Client: The target is the intracellular proteinase inhibitor from Fontibacillus, or possibly one domain of it: MKNILILLLITIFGIQFSESEQTALVKTNALPLATSENELFSVNIVVPEAVEANESFTINVELNNLTERAIEITTGDPVFYYLVRDSSGKTMNTITRKDVGIVQLLEKKDALTEKYPYRLKKPGVYEISAVAEFSLHVGDGKSRAYKMETDWKKIKVIE

The starting minibinder is: SSEDVVRVHIAGPDDPDLDEIMDYIAELVEEYEITANLEVKIYRDPKTGKLVVIFYDPDTGEITVLPADSLEEILELVKKVIKEIKKELQ

This is the structural model for those sequences.
């Protein structure tokens, strides 16, 4: 490892994360003390049960606000990232994301939905999951980070 | 438990060159079948205008920083690093 490489790491990462992620927002109301349960949000994923090799399909995801209040969240772009793994558990995809702080209002009992076109080159059985990473302003300049993971869904690639 | 996945992050204002670097890295990771816990950060240095790609291995703390003056140059450097990563995984 080269000495120059070590010196650059901390400064570069610190600078990049601090500015983008500090777009804090004050919700219409501060949430009361959050319960120990995931009562505020749920996540869901829908994929086809089977597709042909090299055939484009859609991964559908949603982040639900389970409360009776509009909640402001701060997300990256996109809101979800996805994980695709083969039958041995080997990850097949790269996660790509823009490190931005996008403020989004998630209305009471409503959802943010996203659609991802994807395809798999080789026949086999794969599993797909999605992860929403976002933050919620809880008052007084503080934020709470959430990492909400869907179940793994099986997809069969034929041909 | 910790996933062996490559994560690629773009920082800073919208810039098509950064999008192209990100897409190229994803293509190379797929082509070389890289399965590793690896973080990659891409940005344009606002002071110098250079393109910068940083590879970070969270498990070892190893860091590789690639500054470049042009898109062509940074794509070549990225490919070399990914080839070296593939060799180390074998």

Consultant: Each effect rests on a model's assessment of a predicted interface, so structures and outcomes alike are computed, not measured.

Client: What does Ile63→Glu do? That binder strand residue rests against the target's Leu9.

Consultant: It gives a better predicted binder and becomes the running best. Glu63 only grazes the target's Leu5 and Leu9, the pose shifts, and some packing on target Phe13 and Thr94 disappears. The contacts don't explain the gain.

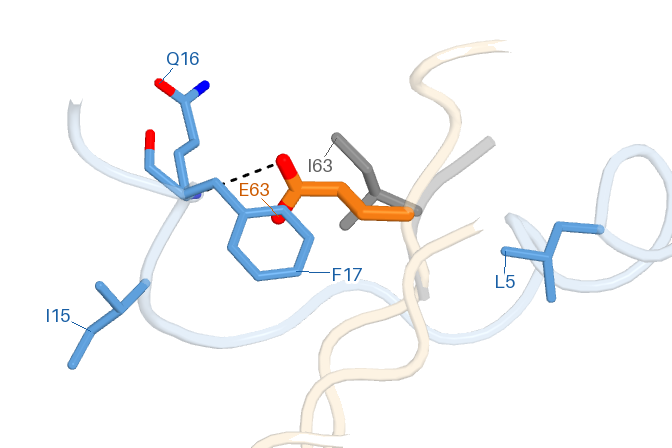
Ile63→Glu near target Leu5, Ile15, Gln16 and Phe17, with the old binder overlaid on the new pose, the old side chain gray, the new one orange and the target blue. The close-ups each come from a single predicted structure, whose polar contacts are dashed; a bond that most other predictions lack is treated as absent in the text.

Client: And Ile10→Val + Val29→Phe + Pro67→Val? Ile10 makes backbone hydrogen bonds with target Arg97 and Asp99 and leans on Lys98. Val29, in the first helix, brushes target Thr94, and Pro67 has no lasting contact.

Consultant: This variant comes out ahead in the prediction, so all three carry forward. Their own contacts are unchanged, but the binder resettles, bringing its Ala26 against target Thr94 and its Tyr43 against target Phe13. No single swap can take the credit yet.

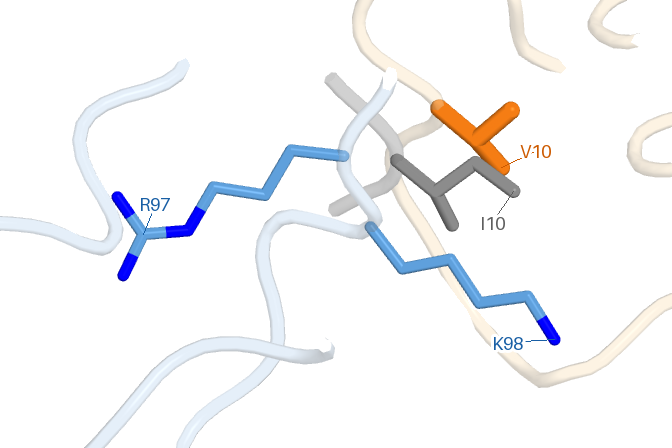
Ile10→Val beside target Arg97 and Lys98.

Client: What about Ala68→Ser, at a strand position off the interface?

Consultant: The prediction stays about level, and the swap is not kept. Ser68 doesn't reach the target either. The pose moves and binder Tyr43 leaves target Phe13, apparently at little cost.

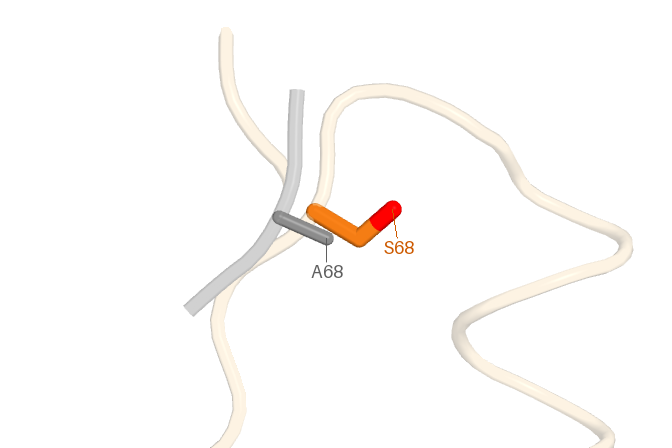
Ala68→Ser, with no target residue close enough to show.

Client: Next is Ser2→Pro + Tyr43→Phe + Lys87→Arg. Of these, only Tyr43 touches the target, at Phe13.

Consultant: The modelled interaction is much the same, so the running best stands. Phe43 lies against target Phe17 instead, Pro2 skims target Leu83, and Arg87 makes no steady contact. Trading one aromatic partner for another may be an even exchange.

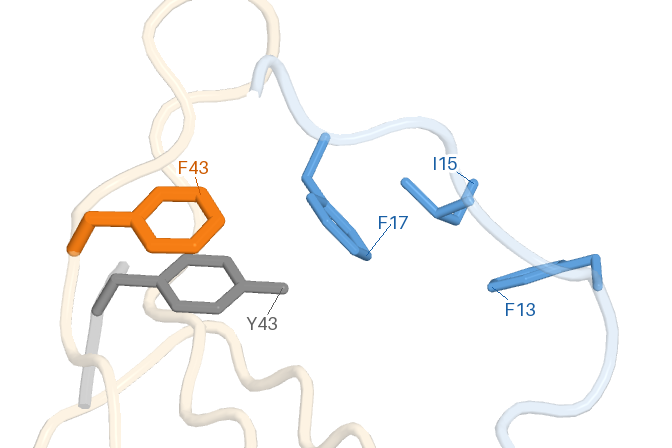
Tyr43→Phe with target Phe13, Ile15 and Phe17.

Client: How does Val81→Thr fare? Val81 is in the binder's second helix, without a consistent target partner.

Consultant: It comes out even in the prediction and is set aside. Threonine has a similar shape, and its hydroxyl finds no steady partner on the target, though the pose shifts.

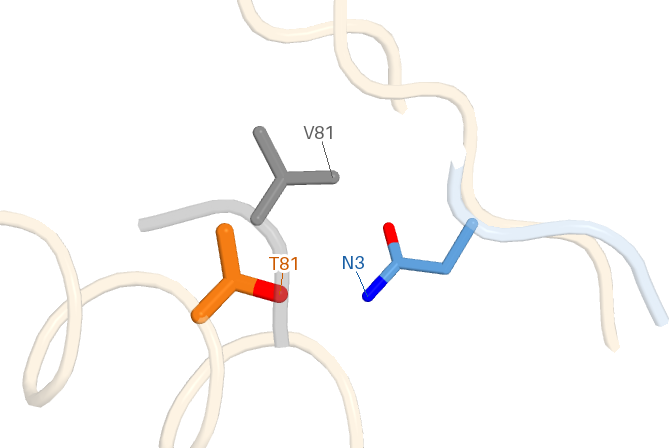
Val81→Thr near target Asn3.

Client: And Asp69→Ser, in a binder loop clear of the target?

Consultant: It is neither a better nor a poorer predicted binder, and is not kept. Ser69 stays clear too, so the lost charge probably matters little there.

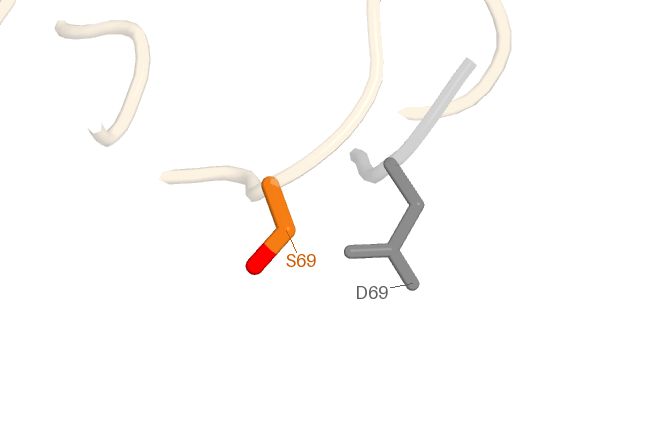
Asp69→Ser, with no target residue in range.

Client: What happens with Glu3→Leu + His9→Asp? Glu3 has no regular contact, while His9, on the first strand, packs against target Asp99 and hydrogen-bonds to it.

Consultant: The prediction hardly moves, and the running best remains. Asp9 gives up target Asp99, as like charges might, and just reaches Arg97. Meanwhile Leu3 settles on target Leu83, and binder Asp4 gains a backbone hydrogen bond to target Thr91. Gains and losses may cancel.

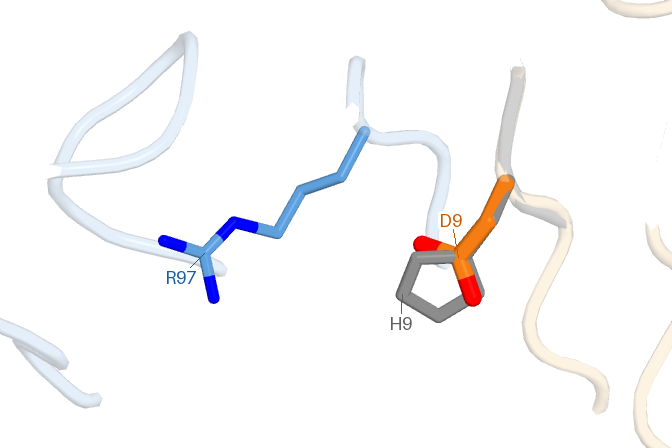
His9→Asp beside target Arg97, with the old binder overlaid on the new pose.

Client: Consider Thr35→Asp + Glu63→Thr + Thr64→Val. Thr35 lies against target Lys90 and bonds to the backbone of Thr91. Glu63 skims the target from Ile6 to Ile12, and Thr64 packs on Ile6 and bonds to its backbone.

Consultant: The modelled interaction gets weaker, so the swaps are dropped. Asp35 keeps target Lys90, Thr63 grazes target Leu9, and Val64 packs against that leucine. Both threonines' hydrogen bonds are gone. That may contribute, despite new contacts elsewhere, but the three effects can't be separated.

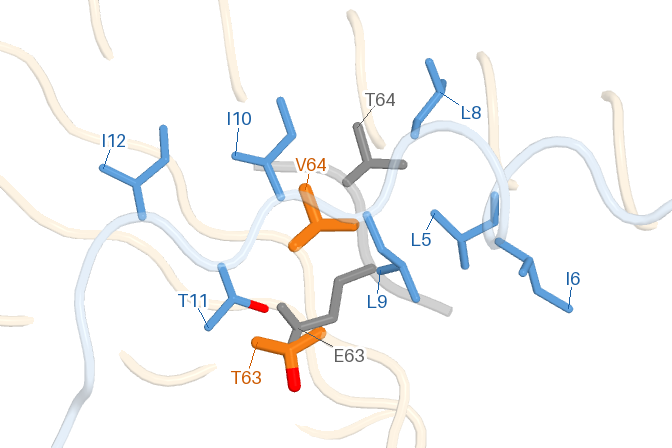
Glu63→Thr + Thr64→Val with target Leu5, Ile6 and Leu8 through Ile12.

Client: What about Val5→Leu? Just before the first strand, Val5 nestles against target Thr91 and Ile95.

Consultant: It falls behind in the prediction and is discarded. Leu5 keeps both partners and adds target Leu83, so more contact is no guarantee. Its longer side chain may fit the site less comfortably.

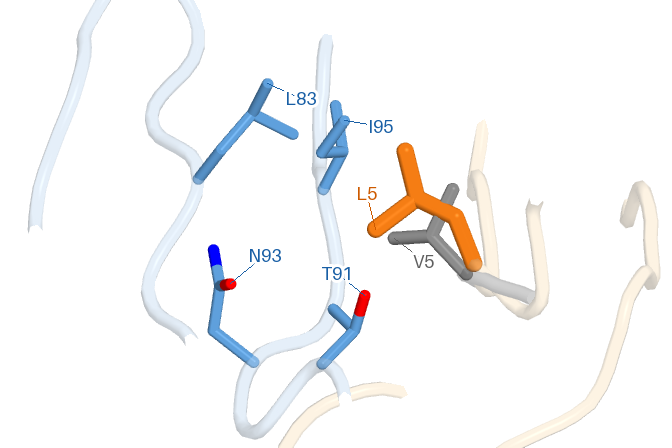
Val5→Leu among target Leu83, Thr91, Asn93 and Ile95, with the old binder overlaid on the new pose.

Client: Suppose we revert with Val10→Ile. Val10 pairs with the backbone of target Arg97 and Asp99 and touches Lys98.

Consultant: The modelled interaction holds steady, and valine stays. Ile10 makes the same contacts. Both residues are beta-branched and suit a strand, so this position probably contributed little to the earlier three-swap gain.

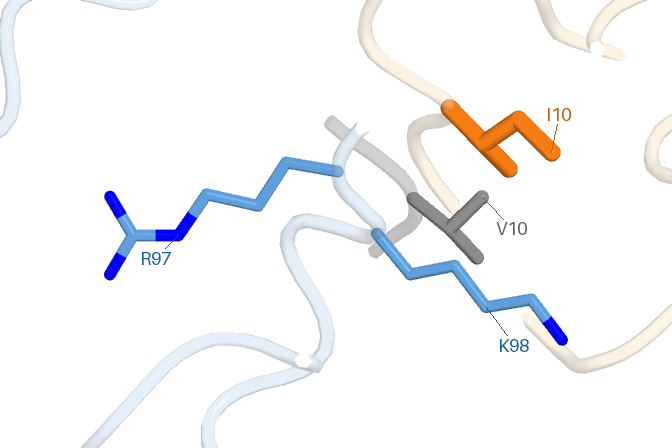
Val10→Ile beside target Arg97 and Lys98.

Client: And Glu62→Thr + Glu84→Leu? Glu62 has no stable contact, while Glu84, in the second helix, rests on target Ile6.

Consultant: The prediction is essentially unchanged, and neither is kept. Neither new residue holds on to the target in the shifted pose, suggesting that the Ile6 contact from this position is dispensable.

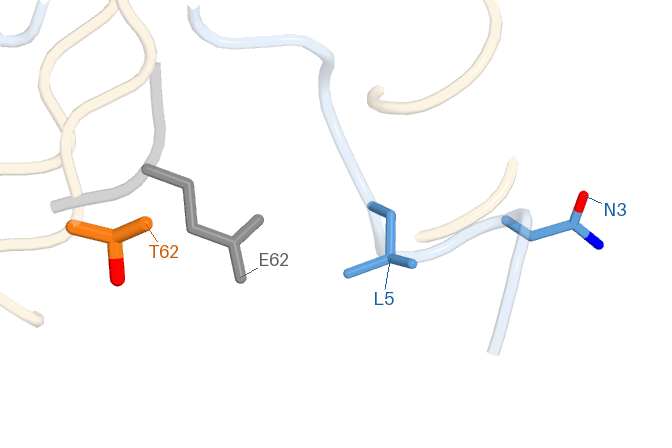
Glu62→Thr near target Asn3 and Leu5.

Client: How about Val6→Ala + Glu63→Gln? Val6 packs against target Thr94 and pairs with the backbone of Ile95. Glu63 lightly touches the stretch from target Ile6 to Ile12.

Consultant: This is a far poorer predicted binder, and it is rejected. Ala6 keeps the backbone pairing but loses target Thr94, while Gln63 only brushes target Phe13. Alanine is smaller and less suited to strands, which makes it a plausible cause, but the lost charge at 63 could matter too.

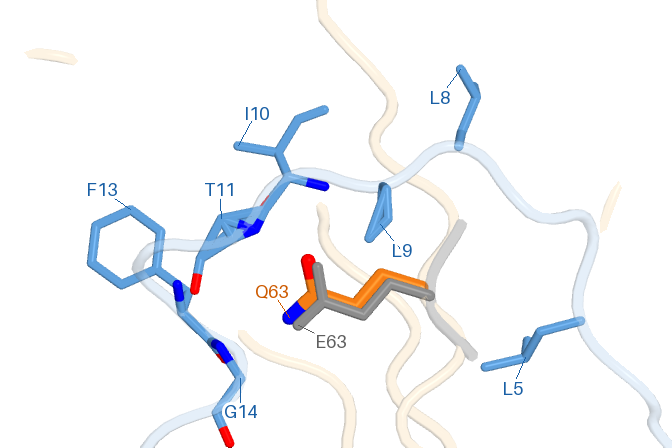
Glu63→Gln with target Leu5, Leu8 through Thr11, Phe13 and Gly14.

Client: What does Phe29→Val do alone? Phe29 only just meets target Thr94.

Consultant: The modelled interaction weakens, so phenylalanine stays, and it probably supplied part of the earlier gain. Val29 grazes target Thr94 too, so direct contact doesn't explain the difference. The pose shifts, and the ring may help position the binder's helix.

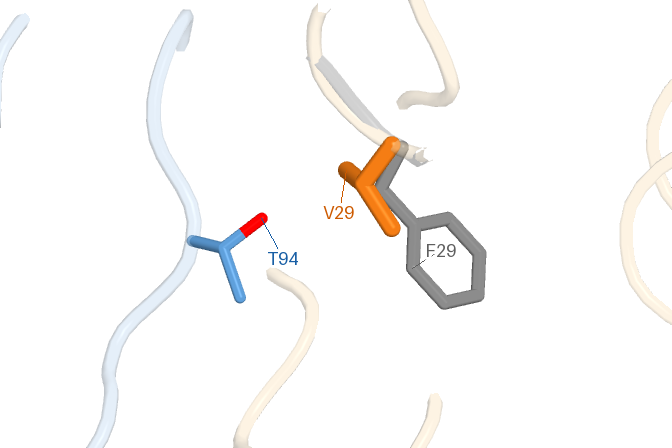
Phe29→Val near target Thr94, with the old binder overlaid on the new pose.

Client: And Phe29→Gln + Val65→Tyr? The old residues lightly touch target Thr94 and Leu8, respectively.

Consultant: The pair comes out behind in the prediction and is dropped. Gln29 packs against target Thr94 and hydrogen-bonds to it, while Tyr65 loses touch with the target. This fits a preference for the ring at 29, though the tyrosine may share the blame.

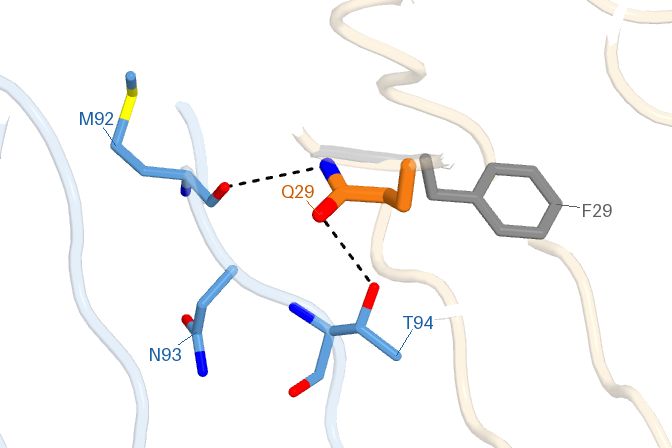
Phe29→Gln near target Met92, Asn93 and Thr94, with the old binder overlaid on the new pose.

Client: What about Val8→Asp? In the middle of the first strand, Val8 forms backbone hydrogen bonds with target Ile95 and Arg97.

Consultant: It comes out far behind in the prediction and is not kept. The complex can't be placed with confidence, so there are no new contacts to trust. Aspartate favors strands poorly, and a charge in a sheltered position could disrupt the pairing or the binder's fold.

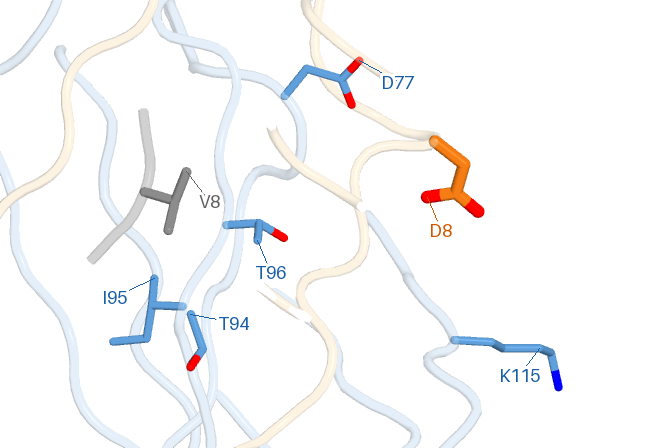
Val8→Asp overlaid on the earlier pose, with target Asp77, Thr94, Ile95, Thr96 and Lys115.

Client: How does Thr35→Ser + Glu88→Ala do? The loop residue Thr35 meets target Lys90 and bonds to the Thr91 backbone. Glu88, in the second helix, grazes target Ile4 and Leu5.

Consultant: The modelled interaction gets stronger, making this the running best. Ser35 keeps target Lys90 but loses the Thr91 bond, which therefore seems dispensable. Ala88 brushes target Asn3 and Ile4, and binder Glu33 gains a backbone hydrogen bond to target Lys90. Smaller side chains may allow the shift in pose, but neither swap is isolated.

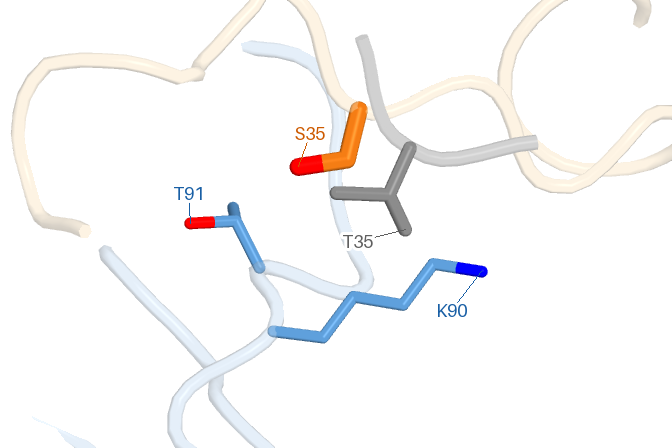
Thr35→Ser beside target Lys90 and Thr91.

Client: And Glu33→Thr, at the loop residue making that backbone bond to target Lys90?

Consultant: It is a poorer predicted binder, so glutamate stays. Thr33 keeps the bond in a shifted pose, leaving the loss unexplained by contacts. A negative charge may simply suit the target's nearby lysines.

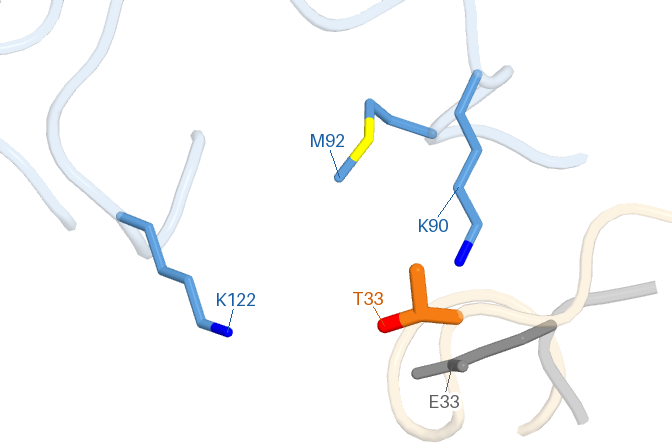
Glu33→Thr with target Lys90, Met92 and Lys122.

Client: What about Val5→Ala? Val5 now sits against target Leu83, Thr91 and Ile95.

Consultant: It lands behind in the prediction and is dropped. Ala5 scarcely reaches target Thr91 and Ile95, and the shifted binder loses the bond from its Glu33 to target Lys90. With leucine also poorer, this site seems to prefer valine's size and shape.

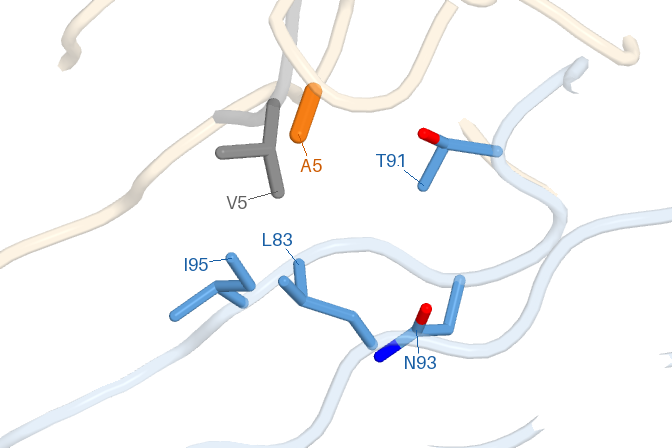
Val5→Ala among target Leu83, Thr91, Asn93 and Ile95, with the old binder overlaid on the new pose.

Client: Which design is best overall?

Consultant: The one carrying Ile10→Val + Val29→Phe + Thr35→Ser + Ile63→Glu + Pro67→Val + Glu88→Ala. It is a far better predicted binder than the start, with a confidently modelled interface: SSEDVVRVHVAGPDDPDLDEIMDYIAELFEEYEISANLEVKIYRDPKTGKLVVIFYDPDTGEETVLVADSLEEILELVKKVIKEIKKALQ

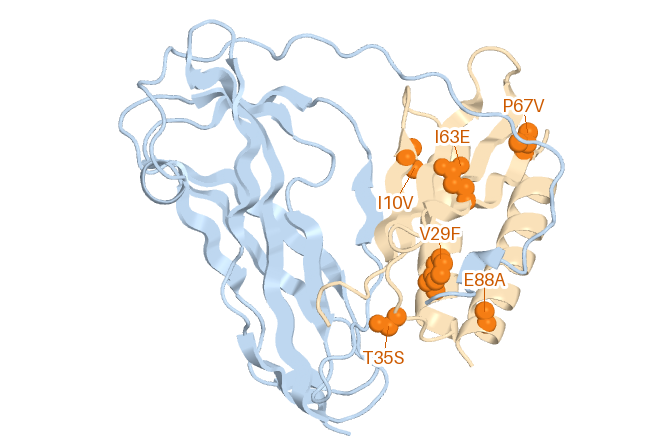
The final complex, with the target pale blue, the binder pale orange and the side chains changed from the start as orange spheres.

Client: So what does this target want from a binder?

Consultant: The predictions favor a strand that pairs with the target's Ile95, Arg97 and Asp99 through the backbone of binder positions 6, 8 and 10. Beta-branched hydrophobic residues suit these: valine at 8, probably valine at 6, and valine or isoleucine at 10. Valine is also favored at 5, against target Leu83, Thr91 and Ile95.

Alongside, the binder's first helix sets Met22 against target Thr96 and Ala26 and Glu30 against Thr94, with a salt bridge from Asp19 to target Lys98. Binder Leu38, Ile85 and Leu89 gather around target Ile4. None of these positions was varied. The predictions also favor phenylalanine at 29, glutamate at 33 and 63 and, as a pair, serine at 35 with alanine at 88.

They disfavor aspartate at 8, a larger or smaller residue at 5, and removing the ring at 29. The contact between binder Tyr43 and target Phe13 looks expendable, since it vanishes in better, level and poorer variants alike.